The binder covers two neighbouring regions of a DUF192 domain-containing protein from Borreliaceae. One is the greasy face of the target's N-terminal helix and the loop after it. The other is a more polar patch, formed by a short helix and nearby loops, where charged side chains surround a few nonpolar ones. The binder is a 71-residue minibinder made of two helices joined by a loop.

Target sequence: MKKILKRFLFLVLSMSFLSFADHFYDKEIMINGVKFFVKIASNELDRAKGYMGAQKVEYGNGMLFVFKKDQNLSFWMENTPLLLEIAYIDSSGIIKEIYDLEPYSRANVNSLYKVRYALELPRGSFSKFQIKIGDKVHFCFDVNSLLVE

Starting binder sequence: MSEELKELKRLLKILEYEYRMSSSIYRRLKASNDANSESVKKLMGSLKTRLKLLKIAMKLVRREIKKVEAQ

The two are predicted to dock like this:
Amino acid sequence: MKKILKRFLFLVLSMSFLSFADHFYDKEIMINGVKFFVKIASNELDRAKGYMGAQKVEYGNGMLFVFKKDQNLSFWMENTPLLLEIAYIDSSGIIKEIYDLEPYSRANVNSLYKVRYALELPRGSFSKFQIKIGDKVHFCFDVNSLLVE
Amino acid sequence: MSEELKELKRLLKILEYEYRMSSSIYRRLKASNDANSESVKKLMGSLKTRLKLLKIAMKLVRREIKKVEAQ
């Protein structure tokens, strides 16, 4: 029995849900002349995972969520211990909305505009780098190339 | 606490963590604008199977913990 149990448990854990593979902060964006390095969440699984379980994010780093079409977005902080803030960004790269995200909150933070991107940064980043609604996000990479099926 | 019991309790915490994370992802996908797409339906199906297997695994580990504690 113990050997069968161990084999079953090994199988279950080896079938563990595909993770975000701890992607590096290897994509660069620029806002008001300030560079940020972001992880990309451009497929359904990576977007659903977000920063869940993450323990720390340094200032200057963040996560960029990329969608195939403009839509109203809804984000939450379930299982997310970090102090974050979020910017909703339209298809032209313009920041339309900025919100604080409360750790572990299950409350949805919804966009009022149809937007193409969401950017999560450590809480205080927008004030520290003087980022406001109306500022433009410049992608230092081909963001549309990330939408491969 | 014996080494076997410590290992079983650690394993249970890992399984509970995996269950909690997978459940949250499942609910997020179900609530998403893309919930009816074939790719999301496949992901949700796979997650549902994994959630079932994780529940069975937790049940079995809890039984083994009780057996070791009764020794």

Nothing here is measured: the structures are predicted, and the effect of each mutation is inferred from how the modelled interface is rated.

In the starting design, the binder's first helix runs from target L9 and L13 across to A48, M52, W76 and E78. Its loop reaches target R47 and Q71, and its second helix returns from target E44 past F17 to V12, F8 and L5. This design is the initial running best. Each mutant is made from the running best and compared with it, and all mutations are in the binder.

The first mutant combines R28->Q and L54->I. R28, in the first helix, lies against target A48 and W76, while L54, in the second, rests on target V12. The mutant is predicted to bind far worse. It cannot be placed on the target with confidence, so its contacts are unknown. Glutamine lacks arginine's reach and charge, and isoleucine branches closer to the backbone than leucine, so either could spoil the fit.

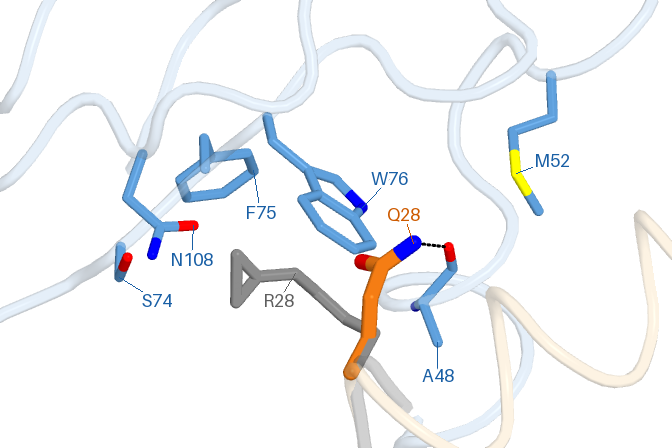
R28->Q near target A48, M52 and W76, with the old side chain gray, the new one orange and target residues blue. Here and below, any dashes link polar atoms that lie close in one sampled model; the text counts only contacts that most of the models share.

Next come R27->N and R50->N. R27, in the first helix, forms a salt bridge with target E78 but also sits near the like charge of target R106. R50, in the second, hydrogen-bonds to the backbone of target M15 and leans on S16 and F17. Predicted binding is about the same, and the running best stands. N27 makes no lasting contact, and N50 keeps only target F17. Neither arginine seems essential, although relief from the nearby positive charge might offset some of the loss.

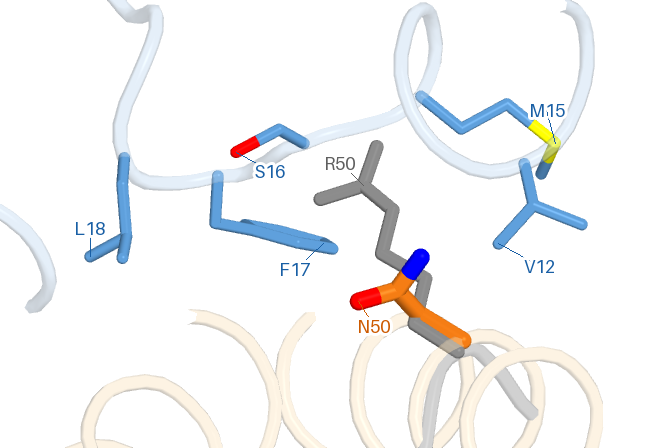
R50->N beside target M15, S16 and F17.

V61->R and E64->Y alter the far end of the second helix, where V61 touches target L9 and E64 touches target L5. There is no real change in predicted binding, and neither is kept. R61 shifts to target L5, and Y64 spreads over M1, K2 and L5. Meanwhile binder L15 loses target L13 and binder L60 loses target L5, so contact may simply have been redistributed.

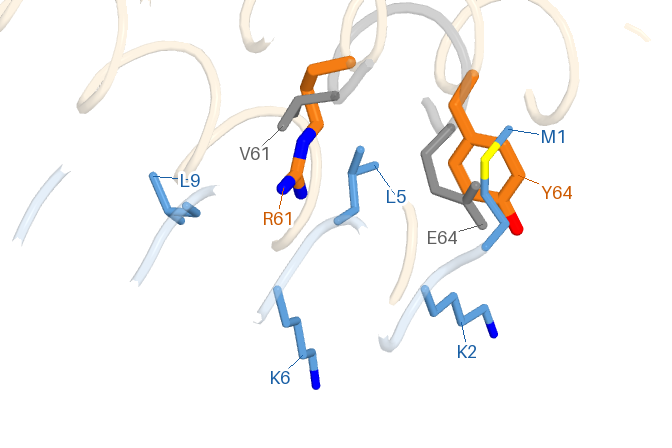
E64->Y and V61->R near target M1, K2, L5 and L9.

Another mutant pairs I25->D with L60->W. I25, in the first helix, sits against target K49 and M52, and L60, in the second, against target L5 and F8. Predicted binding is far worse, with no reliable binding mode. Aspartate puts a charge where a hydrocarbon met methionine, and tryptophan may be too bulky for the leucine's place.

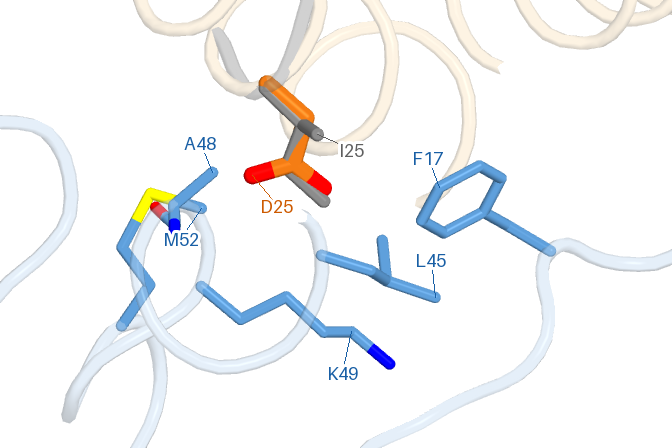
I25->D among target L45, K49 and M52, with the mutant laid onto the earlier design's pose.

E18->I and L43->V change residues with only glancing contacts: E18 in the first helix with target S16, and L43 in the second with target E44 and L45. This mutant is predicted to bind worse, and its position on the target is uncertain. Such light contacts do not explain the loss. Both replacements are beta-branched, which helices tend to disfavor.

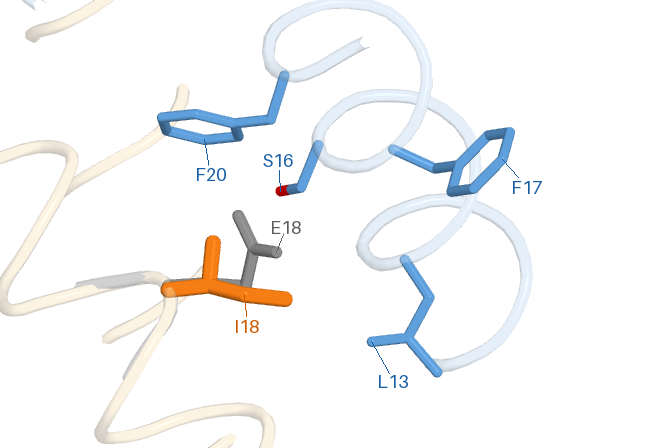
E18->I near target L13, S16 and F17.

L15->H and A57->M both face the target's N-terminal helix. L15, in the binder's first helix, meets target L13, and A57, in the second, just grazes target F8, L9 and V12. Predicted binding is essentially unchanged, so the starting design remains the running best. H15 hardly reaches target L13, but the longer M57 contacts both L9 and L13, perhaps making up for it. Binder L11, R50 and L53 each give up some contact.

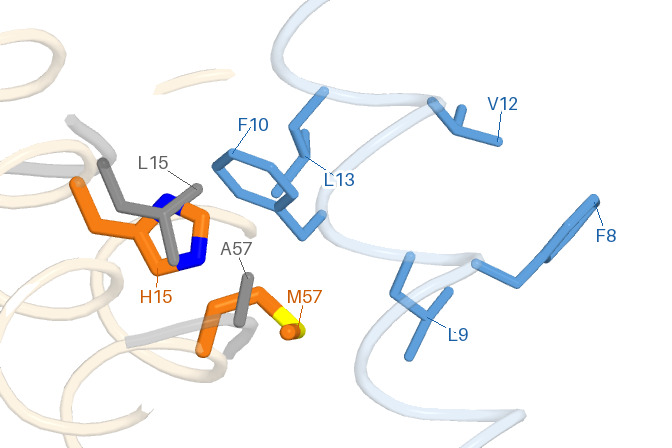
A57->M and L15->H along target F8, L9, V12 and L13.

R28->F comes with S39->G. R28 covers target A48 and W76, and S39, early in the second helix, hydrogen-bonds to target E44. The pair is predicted to bind worse and yields no dependable placement. A rigid ring may be a poor substitute for a flexible, charged arginine, while glycine removes the hydroxyl and can loosen a helix.

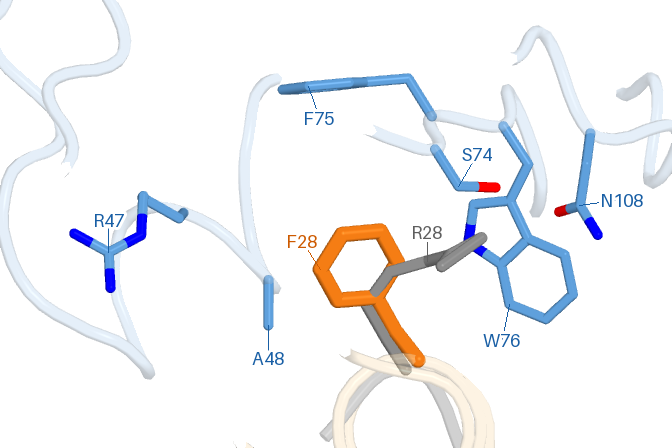
R28->F near target R47, A48 and W76.

In the following mutant, L11->Q replaces a first-helix residue touching target L9, and L47->I a second-helix residue touching target F17. It is predicted to bind better and becomes the running best, carrying both mutations forward. Q11 and I47 keep the same partners, but other binder residues gain: L15 now meets target L9, L43 meets F17, and A57 settles against F8. A subtle reseating of the helices is a plausible cause, though neither mutation can be credited alone.

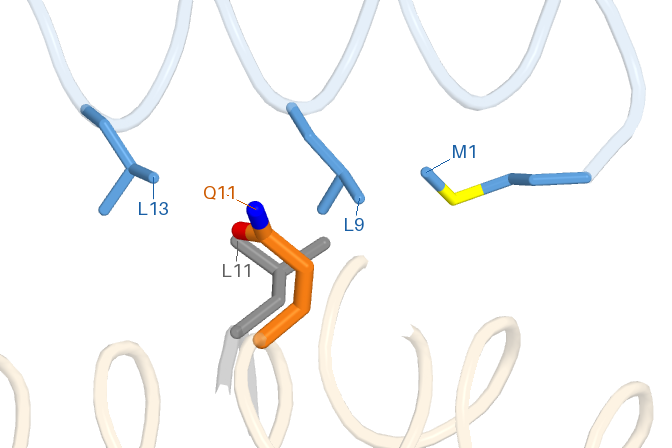
L11->Q near target M1, L9 and L13.

E4->L and R28->Y are then made in the first helix. E4 has no consistent partner. In the new running best, R28 lies against target A48, M52 and W76 and hydrogen-bonds to the backbones of A48 and W76. The mutant is predicted to bind worse. L4 picks up target M1, and binder I25 gains target L45 and A48. Y28 still touches target A48 and W76 but loses M52 and the hydrogen bonds, which may outweigh the added nonpolar contact.

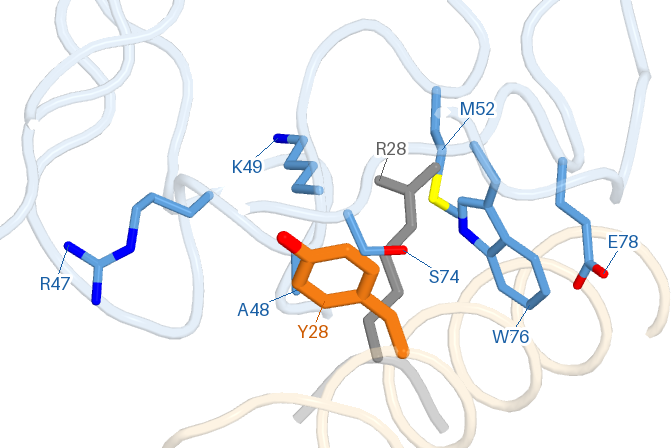
R28->Y among target A48, M52 and W76.

L43->G and R50->K both fall in the second helix. L43 rests on target F17 and L45, while R50 lies along target M15, S16 and F17 and hydrogen-bonds to the backbones of V12 and M15. Predicted binding gets worse. G43 has no lasting contact, and K50 keeps target M15 and S16 but loses F17 and the bond to V12. Since the mutant with asparagine at 50 held level, the missing leucine, or the uncovering of target F17 from both sides, is a likelier cause than losing arginine as such.

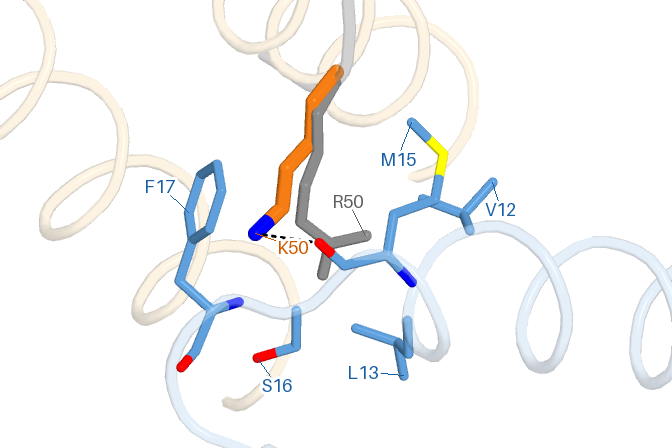
R50->K beside target V12, M15, S16 and F17.

Q11->E is tried with R28->V. Q11 touches target L9, and R28 holds the site formed by target A48, M52 and W76. This combination is also predicted to bind worse. E11 keeps target L9, and binder E7 gains a salt bridge with target K6. V28 still touches target A48 and W76 but cannot donate side-chain hydrogen bonds, and both it and binder I25 lose target M52. The damage probably lies in that patch.

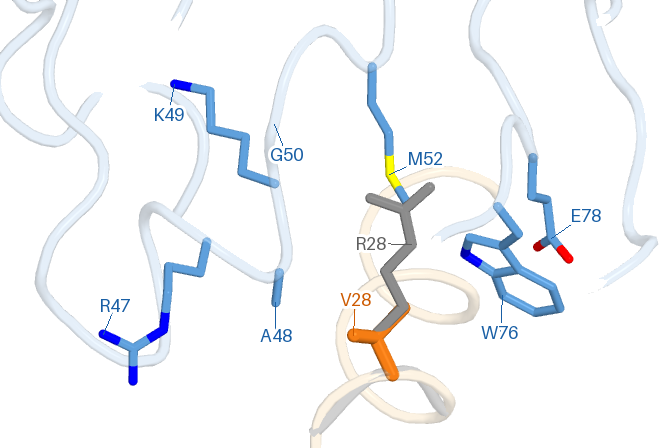
R28->V among target A48, M52 and W76.

The next pair is E18->W and N33->V. In the running best, E18 hydrogen-bonds to target S16 and touches L18, and N33, in the binder's loop, hydrogen-bonds to and rests against target Q71. The result is worse predicted binding. W18 contacts target S16, F17 and F20, and binder M21 and I25 also reach F20, but V33 only brushes target Q71. Both original hydrogen bonds are gone, as is the salt bridge from binder D34 to target R47. The extra nonpolar contact apparently does not repay these polar losses.

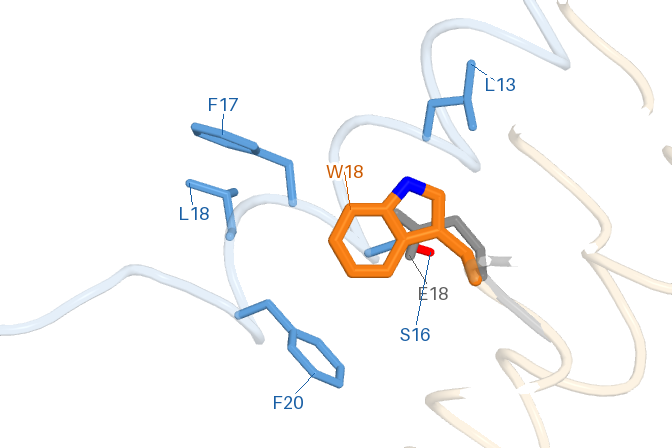
E18->W near target S16, F17, L18 and F20.

E18->R and R28->H change the first-helix residues that hydrogen-bond to target S16 and to the backbones of target A48 and W76, respectively. The mutant is predicted to bind far worse, and no trustworthy arrangement emerges. Arginine cannot accept a hydrogen bond as glutamate does, and histidine may be too short to reach the target backbone.

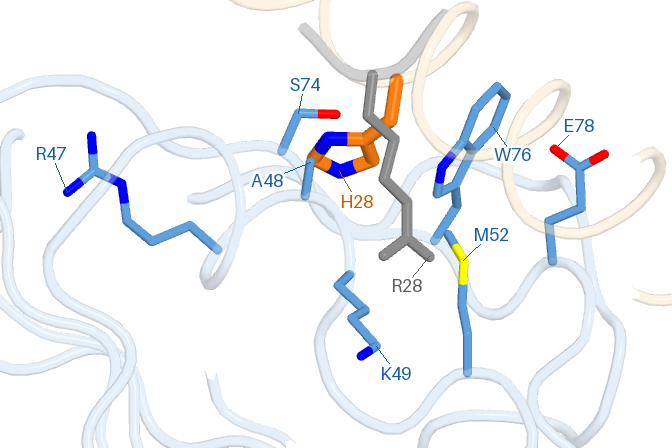
R28->H near target A48, M52 and W76.

R28->N is combined with L43->R, replacing the arginine against target A48, M52 and W76 and the leucine against target F17 and L45. Predicted binding is far worse, and the binder's placement is unresolved. Asparagine offers much less reach, while the new arginine brings a charge to a nonpolar spot.

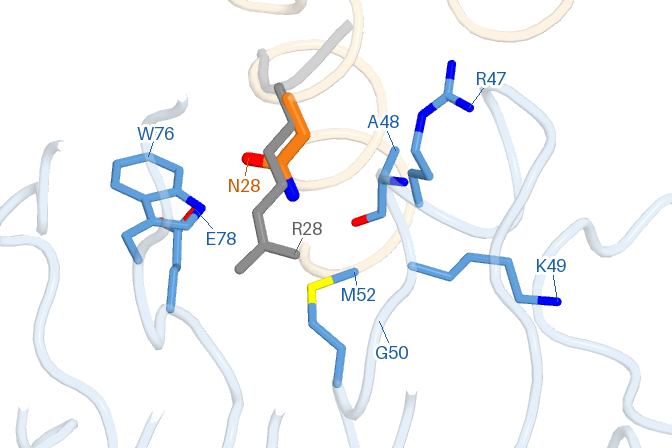
R28->N near target A48, M52 and W76, with the mutant laid onto the earlier design's pose.

The same two positions receive R28->E and L43->Y, giving up the same contacts around target W76 and F17. This mutant too is predicted to bind far worse, without a credible docked position. Glutamate cannot donate hydrogen bonds to backbone carbonyls and might be repelled by nearby target E78. Tyrosine may crowd the space that leucine filled.

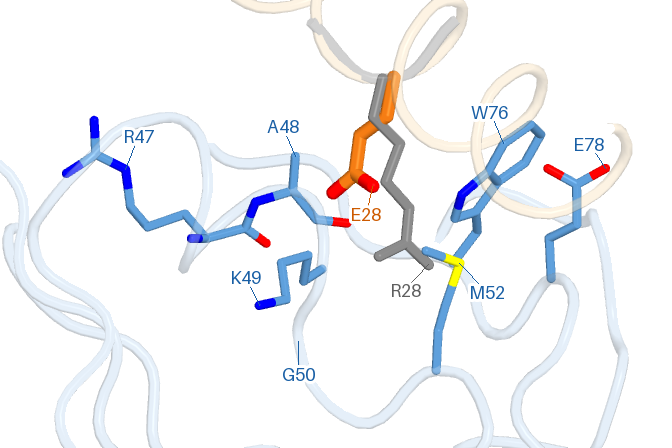
R28->E near target A48, W76 and E78, with the mutant laid onto the earlier design's pose.

I25->K and L60->F replace the isoleucine against target K49 and M52 and the leucine against target L5 and F8. The prediction is for far worse binding, with the complex too uncertain to read. Lysine would bring a like charge up to target K49. Given the earlier aspartate mutant, position 25 may dislike either charge, but both mutants also put a ring at 60, so the causes cannot be separated.

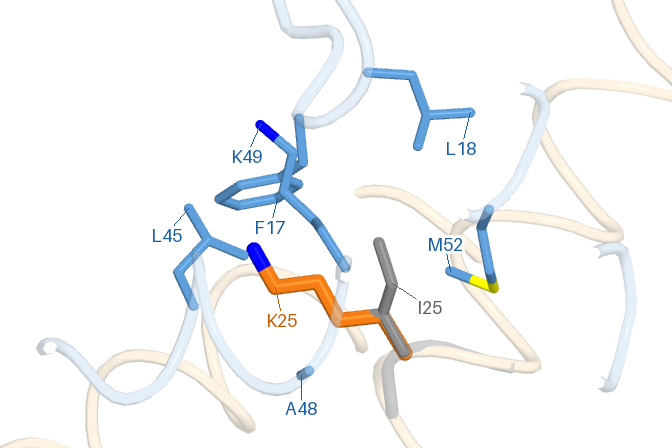
I25->K among target L45, K49 and M52, with the mutant laid onto the earlier design's pose.

I25->Y is paired with A57->D. I25 contacts target K49 and M52, and A57 lies against target F8. Predicted binding is far worse, and no placement is convincing. Tyrosine may not fit where a compact aliphatic side chain did. Aspartate would face a greasy surface, where the nonpolar methionine appeared to be tolerated.

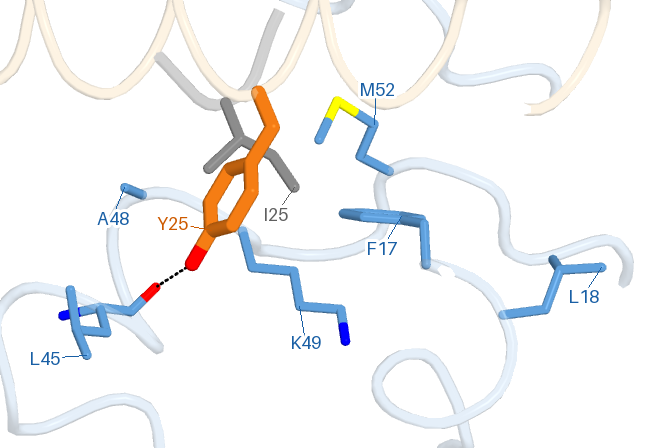
I25->Y among target L45, K49 and M52.

R27->K and R50->Y come next. R27 pairs with target E78, and R50 lies along target M15, S16 and F17 while hydrogen-bonding to the backbones of V12 and M15. The mutant is predicted to bind far better, and it becomes the running best with both mutations. K27 preserves the salt bridge. Y50 gives up the hydrogen bonds and lays its ring against target V12, M15, S16 and F17. Binder E18 also gains target L13, I25 gains L45, and L53 gains V12. The ring plausibly covers this largely nonpolar corner better than arginine, asparagine or lysine, although its effect is not isolated from that of K27.

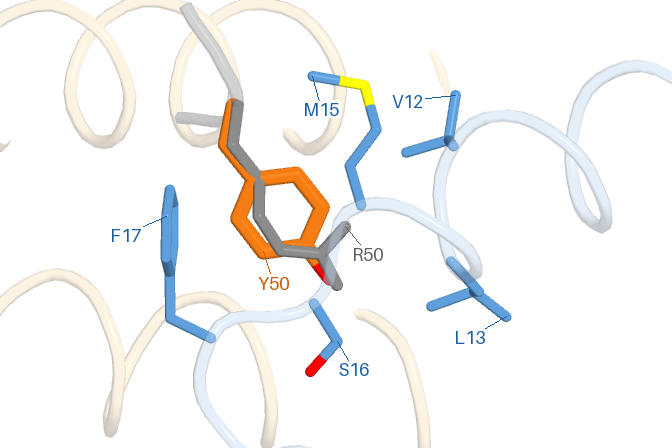
R50->Y beside target V12, M15, S16 and F17.

L54->E and I56->V alter second-helix residues that touch target V12 and F8, respectively. This mutant is predicted to bind far worse. E54 and V56 keep the same partners, so the contacts alone do not explain the drop. A carboxylate against valine is probably costly to strip of water, and the shorter V56 may cover less of target F8.

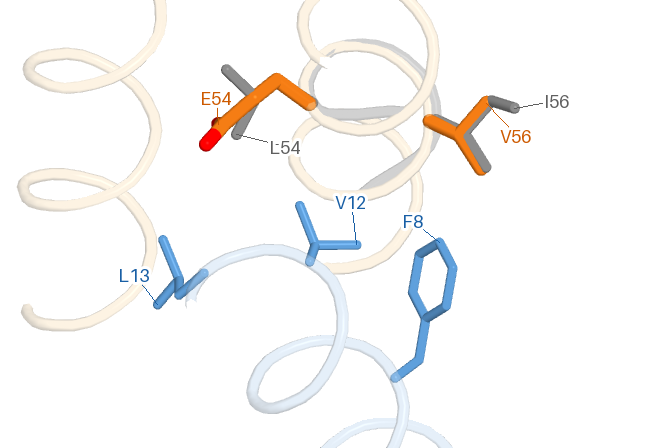
L54->E and I56->V near target F8, V12 and L13.

The best design overall carries L11->Q, L47->I, R27->K and R50->Y. It is predicted to bind far better than the starting design, and its interface is modelled with confidence.

Final binder sequence: MSEELKELKRQLKILEYEYRMSSSIYKRLKASNDANSESVKKLMGSIKTYLKLLKIAMKLVRREIKKVEAQ

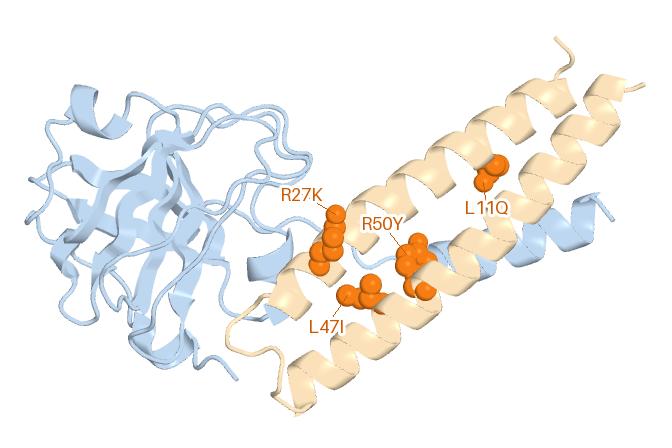
The whole final complex, with the target pale blue, the binder pale orange and side chains that differ from the start shown as orange spheres.

Because the mutations all come in pairs, preferences at single positions are inferences. Along the target's N-terminal helix, the predictions favor a nonpolar face, with binder L53, L54, I56, A57 and L60 covering target L5, F8, V12 and M15. They also favor tyrosine at binder position 50, which joins the aliphatic L43 and I47 around target F17. Binder positions 11, 15, 61 and 64 appear more forgiving.

On the polar patch, the predictions favor arginine at binder position 28, against target A48 and W76, since every mutant replacing it is predicted to bind worse. Beside it they favor isoleucine at 25 against target K49 and M52, and the best design keeps a positive charge at 27 for target E78. It also retains polar links from binder E18 to target S16, N33 to Q71, D34 to R47 and S39 to E44. The changes to avoid, as predicted, are charges at binder positions 25, 43, 54 and 57, aromatic rings at 25, 43 and 60, a smaller side chain at 43, and greasy replacements for the hydrogen-bonding residues at 18 and 33.